Client: A phenylalanine sits on a strand of my target, with charged residues nearby. The target is the ubiquitin-like domain of rice phosphatidylinositol 4-kinase gamma 4.

Its sequence is: RAISIETANGKKFQFQVESCCNVGYLKDKLSAESGQQLGSLKDQRLVFDGEELEDNQLIADISKKGAAVIHLFIRRPAK

My starting minibinder, 77 residues long, is: SRAVAFALDMYNNVEYAYENRGNPAERPSRSLIEALLLASDKLIRRFRREGSRIARRMIRRLRRTKRILYRMLEEMQ

Predicted structure:
Amino acid sequence: RAISIETANGKKFQFQVESCCNVGYLKDKLSAESGQQLGSLKDQRLVFDGEELEDNQLIADISKKGAAVIHLFIRRPAK
Amino acid sequence: SRAVAFALDMYNNVEYAYENRGNPAERPSRSLIEALLLASDKLIRRFRREGSRIARRMIRRLRRTKRILYRMLEEMQ
């Protein structure tokens, strides 16, 4: 299943993942593809259709709307 | 709660990006700004239904997030 993730600065990553995989797996692939430049997995926020995705959500539940564009932003500490 | 944590993280991210907008690497895409505006609106609706003291504080925070996001859109050309 093809998933497109767009980062905050407009970079796009495209992944092929099985629909039985969850969002946590997708975050792992993102971290690997970016060479760990996206911080820890807990700092990655994935947003789809105005909702933050939870790590245990299945890709099948997200991708049933066809080609899904997911947005990523990285958590920043308050200061 | 998760909704509160997400709203706070979104605000901190948006405020930081705006404060550092002189650096192109810190500027969010129009696509991301629009996605965060949608998320902000959905969270405001959710917090209105909760009605708690924390929810009202979060609505104020989300309105500030939206103002910054709209400002970013205005400045994009």
């Amino acid at each position: 299943r093809a998933i497109s993730i767009e980062t905050a600065n407009g970079k796009k990553f495209q992944f092929q993942v099985e629909s039985c995989c969850n969002v946590g797996y997708l975050k792992d692939k993102l971290s690997a593809e970016s060479g760990q430049q996206l911080g820890s997995l807990k700092d990655q926020r994935l947003v789809f259709d105005g909702e933050e995705l939870e790590d245990n959500q299945l890709i099948a539940d997200i991708s049933k709307k066809g080609a899904a564009v997911i947005h990523l932003f990285i958590r920043r500490p308050a200061k | 709660s998760r909704a509160v944590a997400f709203a706070l993280d979104m605000y901190n991210n948006v405020e930081y990006a705006y404060e550092n907008r002189g650096n192109p690497a810190e500027r969010p895409s129009r696509s991301l700004i629009e996605a965060l505006l949608l998320a902000s609106d959905k969270l405001i609706r959710r917090f209105r239904r909760e009605g708690s003291r924390i929810a009202r504080r979060m609505i104020r925070r989300l309105r500030r997030t939206k103002r910054i996001l709209y400002r970013m859109l205005e400045e994009m050309q």

Consultant: That is the target's Phe73, which the binder's first two helices both touch. All structures and binding outcomes here are computed predictions, not measurements. Each design is built on and compared with the best so far, called the reference.

Client: What happens with the binder mutation Asp9 to Glu?

Consultant: It is predicted to weaken binding. This helix 1 residue keeps its salt bridges with target Arg45 and Arg75, but the longer side chain brings its charge near target Glu52, which may repel it.

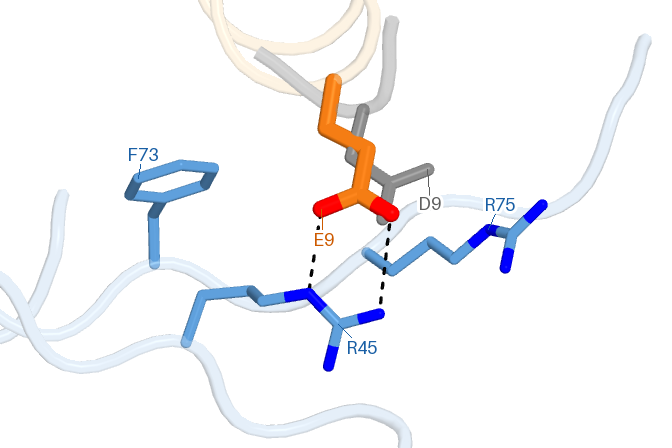
Asp9 to Glu near target Arg45, Phe73 and Arg75, with the old side chain gray, the new one orange and target residues blue. Only one of the repeated predictions is pictured each time, with dashes for its possible hydrogen bonds; the text goes by what most predictions agree on, which may be fewer bonds.

Client: And Phe6 to Leu with Leu38 to Thr?

Consultant: Predicted binding is weaker. Phe6 lies against target Arg45, Val47, Glu52 and Phe73, while Leu38, in helix 2, covers target Asp49 and Gly50. Smaller side chains may cover less surface, but the design cannot be placed reliably, and neither mutation can be singled out.

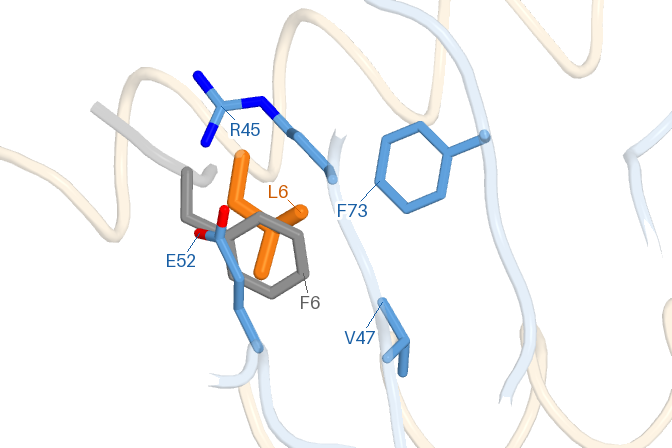
Phe6 to Leu beside target Arg45, Val47, Glu52 and Phe73.

Client: What about Ser29 to Lys with Lys42 to Tyr?

Consultant: This design is predicted to bind worse. Loop residue Ser29 hydrogen-bonds to target Glu6, and Lys42, in helix 2, pairs with target Asp49 and Glu51. Tyrosine cannot supply that positive charge, though the new arrangement is too uncertain to assign a cause.

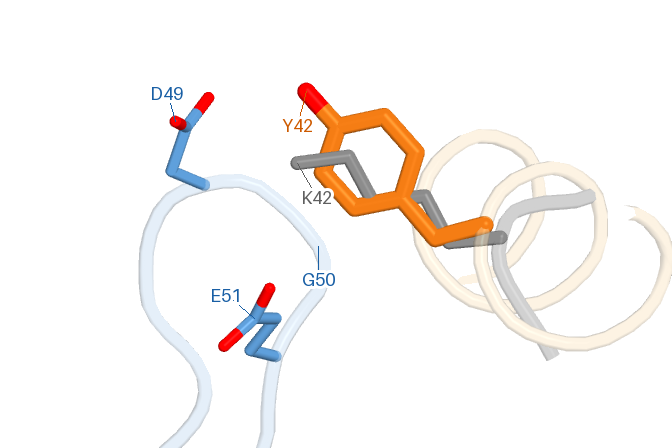
Lys42 to Tyr beside target Asp49, Gly50 and Glu51.

Client: How does Ala35 to Ile fare?

Consultant: It is predicted to be harmless, without a gain. Alanine touches target His71 from helix 2. Isoleucine also reaches target Val47, but binder Leu36 loses contact with target Phe73.

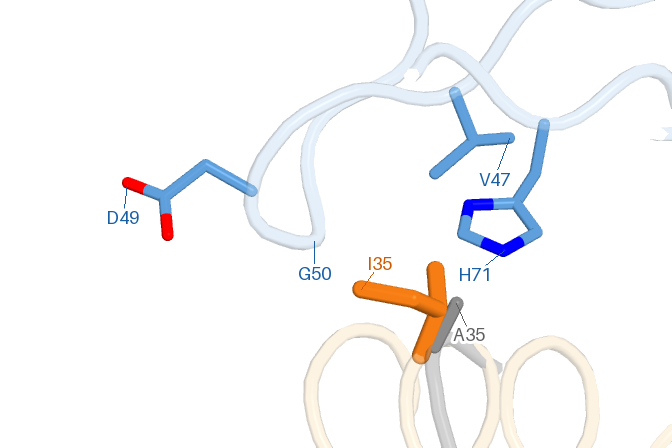
Ala35 to Ile near target Val47 and His71.

Client: And Tyr16 to Phe?

Consultant: Predicted binding is about the same. Either ring rests against target Arg76 from helix 1, suggesting that the hydroxyl adds little.

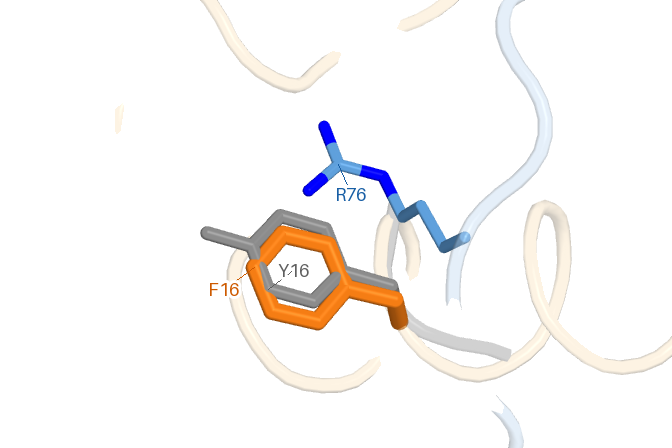
Tyr16 to Phe beside target Arg76.

Client: What of Ala35 to Leu?

Consultant: Little change is predicted. Leucine keeps target His71 and adds target Val47 and Asp49, so extra contact need not bring a gain. The starting design remains the reference.

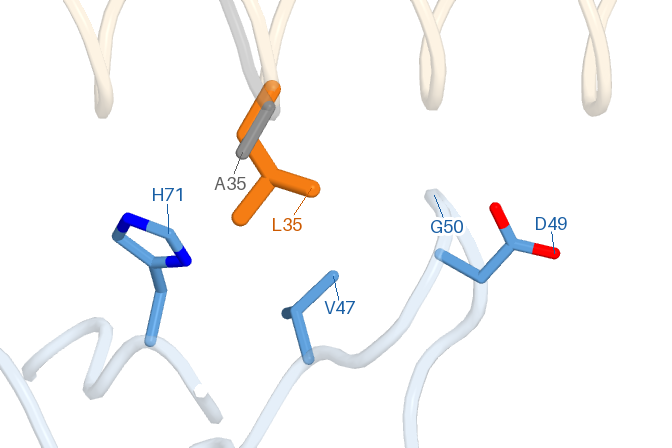
Ala35 to Leu near target Val47, Asp49 and His71.

Client: What does Ala5 to Arg do?

Consultant: It is predicted to be helpful, and this design becomes the reference. Alanine, in helix 1, only grazes target Arg45, and arginine finds no consistent partner. The contacts don't explain the gain.

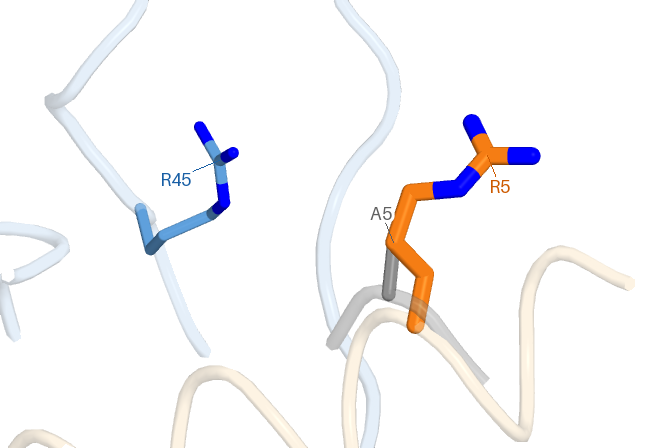
Ala5 to Arg near target Arg45.

Client: And Ser31 to His?

Consultant: That is a predicted loss. Serine, in helix 2, hydrogen-bonds to target His71, whereas histidine bonds to and leans on target Glu6. The small hydroxyl probably fits here better than a ring.

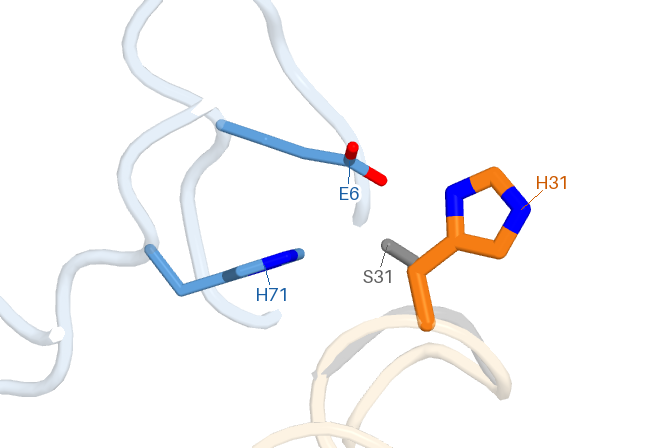
Ser31 to His with target Glu6 and His71.

Client: How about Ile33 to Pro?

Consultant: It is predicted to be harmful. Neither residue holds a target contact, but proline may distort helix 2 and the preceding loop. There, binder Glu26 loses its salt bridge with target Arg76, and binder Ser29 its backbone hydrogen bond with target Ala8.

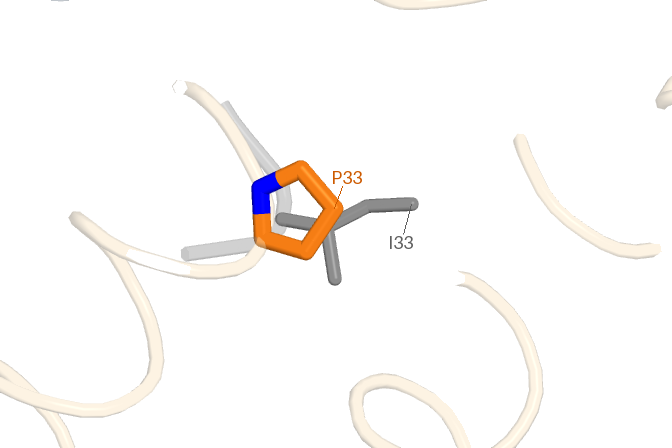
Ile33 to Pro, with no target residue close enough to show.

Client: And Arg2 to Lys?

Consultant: Predicted binding is weaker. Lysine keeps the salt bridge from helix 1 to target Glu54 but loses arginine's packing against it, so charge alone seems not to replace the broad guanidinium group.

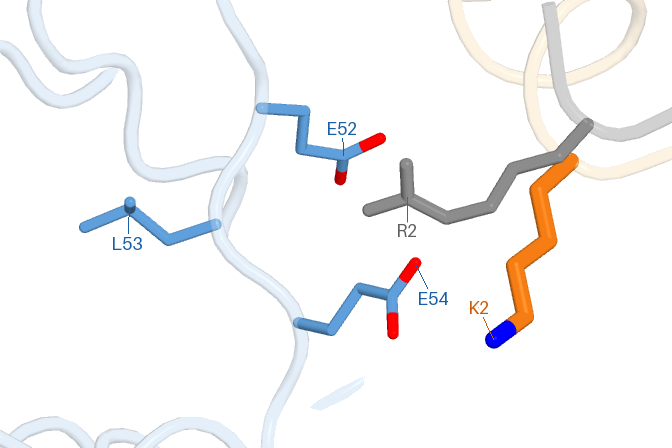
Arg2 to Lys near target Glu52, Leu53 and Glu54.

Client: What happens with Asn13 to Glu?

Consultant: The design is predicted to bind worse. Asparagine, in helix 1, touches target Phe73 and hydrogen-bonds to the backbone of target Ile74. Glutamate only rests against Ile74. A charge may be poorly suited beside the aromatic ring.

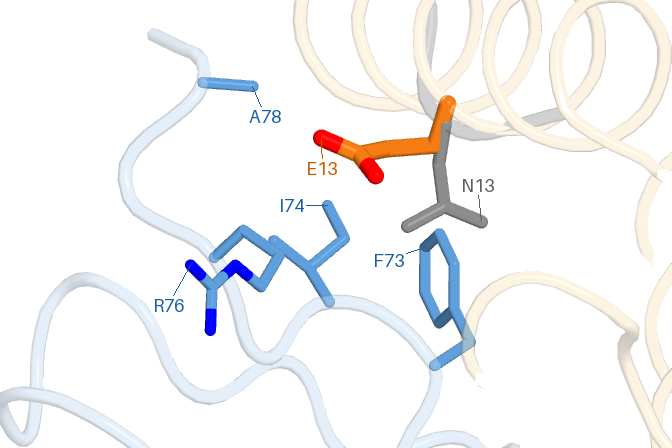
Asn13 to Glu near target Phe73, Ile74 and Arg76.

Client: And Leu32 to Met?

Consultant: It is predicted to strengthen binding, and joins Arg5 in the reference. This helix 2 residue keeps target Ala8 and His71 and adds target Thr7, while binder Ser31 gains a backbone hydrogen bond to target His71. The flexible, unbranched chain may settle better along the strands.

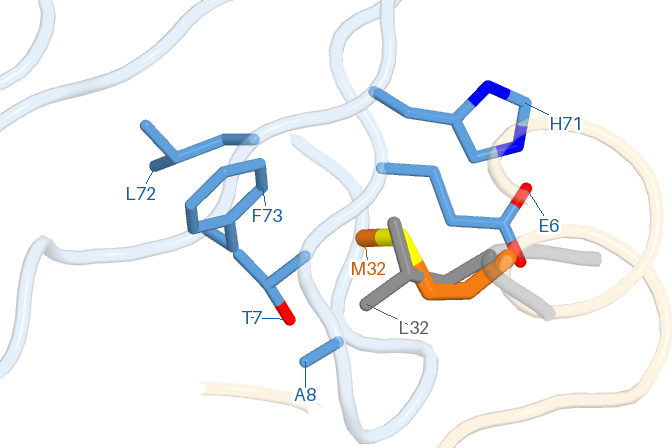
Leu32 to Met among target Thr7, Ala8 and His71.

Client: What about Arg2 to Met with Asn13 to Ile?

Consultant: Predicted binding is essentially unchanged, so the reference stays. Methionine gives up arginine's salt bridges with target Glu52 and Glu54. Isoleucine loses the hydrogen bond to target Ile74 but keeps target Phe73 and adds target Arg75 and Arg76. A loss and a gain might be cancelling.

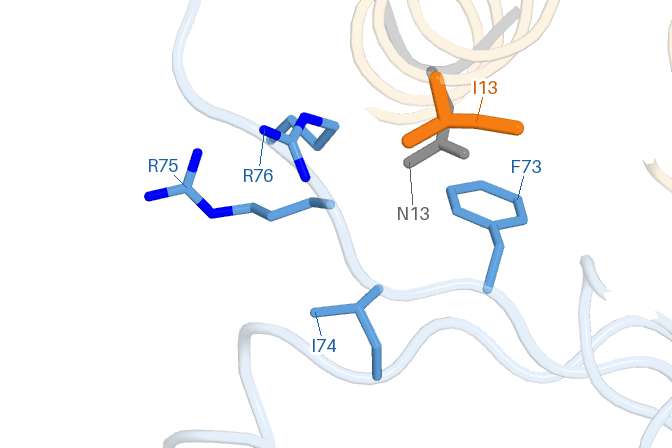
Asn13 to Ile near target Phe73, Ile74, Arg75 and Arg76.

Client: And Met10 to Ile with Asn13 to Ala?

Consultant: The pair is a predicted gain, and both enter the reference. In helix 1, isoleucine sits against target Phe73, which methionine only brushed. Alanine still touches that ring, without the bond to target Ile74. Binder Asn12 and Glu19 also pick up target Arg76 and Lys79, respectively. Better nonpolar cover of the ring may help, but neither mutation can take the credit alone.

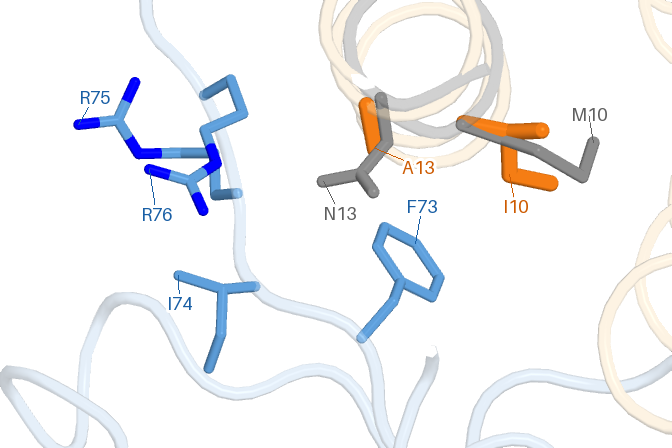
Asn13 to Ala and Met10 to Ile near target Phe73, Ile74, Arg75 and Arg76.

Client: How does Ile10 to Val with Met32 to Tyr fare?

Consultant: It is predicted to bind far worse. The shorter valine scarcely reaches target Phe73. Tyrosine touches that ring but gives up methionine's contacts with target His71 and Leu72, and binder Asp9 and Ala13 lose the ring too. Lost reach, added bulk or both could be responsible.

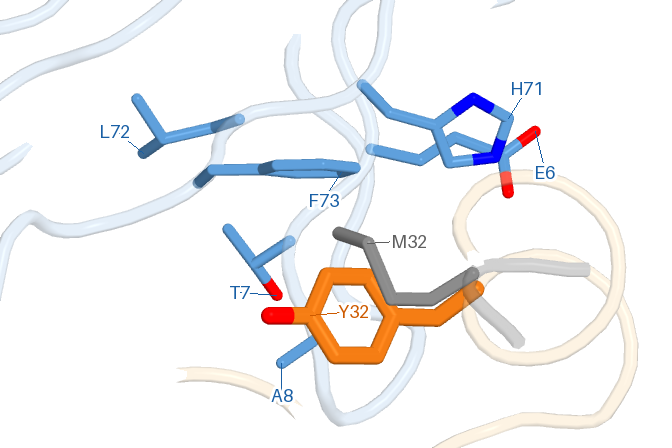
Met32 to Tyr among target Ala8, His71, Leu72 and Phe73.

Client: What of Ala25 to Glu with Glu34 to Leu?

Consultant: Together they are predicted to be harmless, but are not kept. Loop residue 25 trades a hydrogen bond from its backbone to target Asn9 for a glancing touch. Position 34, in helix 2, has no stable target contact either way.

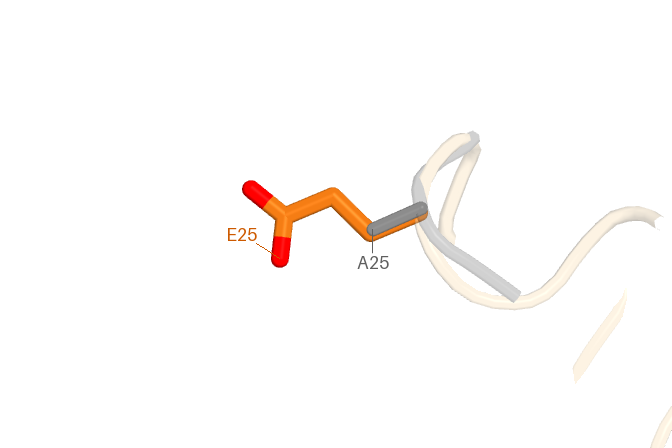
Ala25 to Glu, with no target residue near enough to draw.

Client: And Arg27 to Trp with Ala39 to Tyr?

Consultant: Predicted binding is far weaker. Loop residue Arg27 only skims target Ala8 and Asn9, while Ala39 in helix 2 sits against target Gly50. Tyrosine may not fit that close approach, but with two mutations and no dependable model of the complex, this is conjecture.

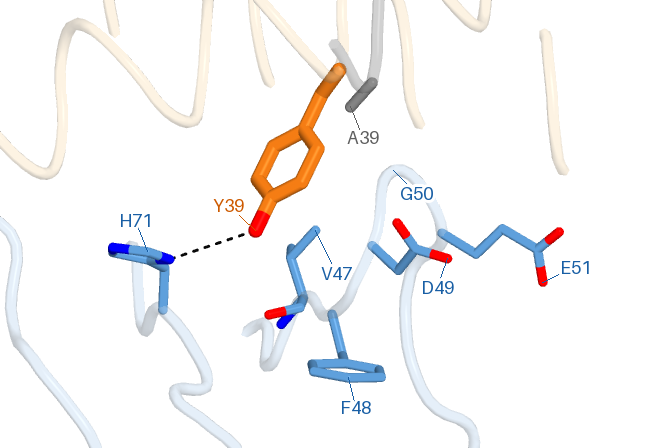
Ala39 to Tyr near target Val47, Asp49, Gly50 and Glu51.

Client: Which design is best overall?

Consultant: The one carrying Ala5 to Arg, Met10 to Ile, Asn13 to Ala and Leu32 to Met. It is predicted to bind far better than the start, with a confidently modelled interface.

Its sequence is: SRAVRFALDIYNAVEYAYENRGNPAERPSRSMIEALLLASDKLIRRFRREGSRIARRMIRRLRRTKRILYRMLEEMQ

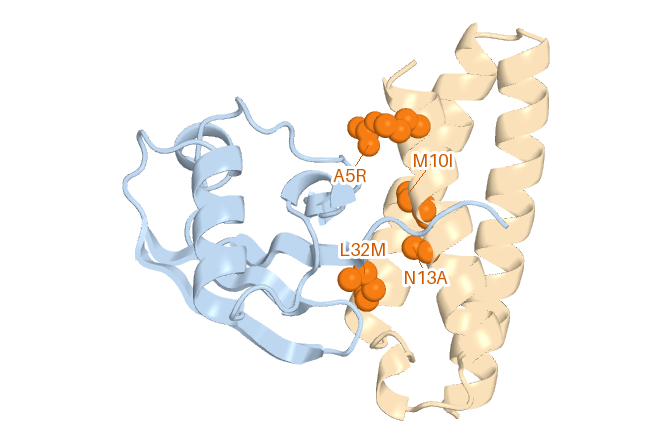
The final complex, with the target pale blue, the binder pale orange and side chains that differ from the start as orange spheres.

Client: So what does this target want from a binder?

Consultant: The predictions favor nonpolar cover for target Phe73, supplied by binder Phe6, Ile10, Ala13 and Leu36. Beside target His71, they favor a flexible methionine at binder position 32 and a small hydrogen-bonding serine at 31.

Matching charges surround that core: binder Arg2 with target Glu52 and Glu54, binder Asp9 with target Arg45, binder Glu19 with target Lys79, and binder Lys42 with target Glu51. Binder Arg5 is favored too and pairs with target Glu52 in the final model, although that contact is absent when it first helps.

On the binder, the predictions tolerate phenylalanine at 16 and larger aliphatic side chains at 35. They disfavor lysine at 2, glutamate at 9 or 13, histidine at 31 and proline at 33. Less certainly, since these mutations come in pairs, they argue against shrinking Phe6, Ile10 or Leu38, replacing Ser29 or Lys42, and putting large aromatic rings at 27, 32 or 39.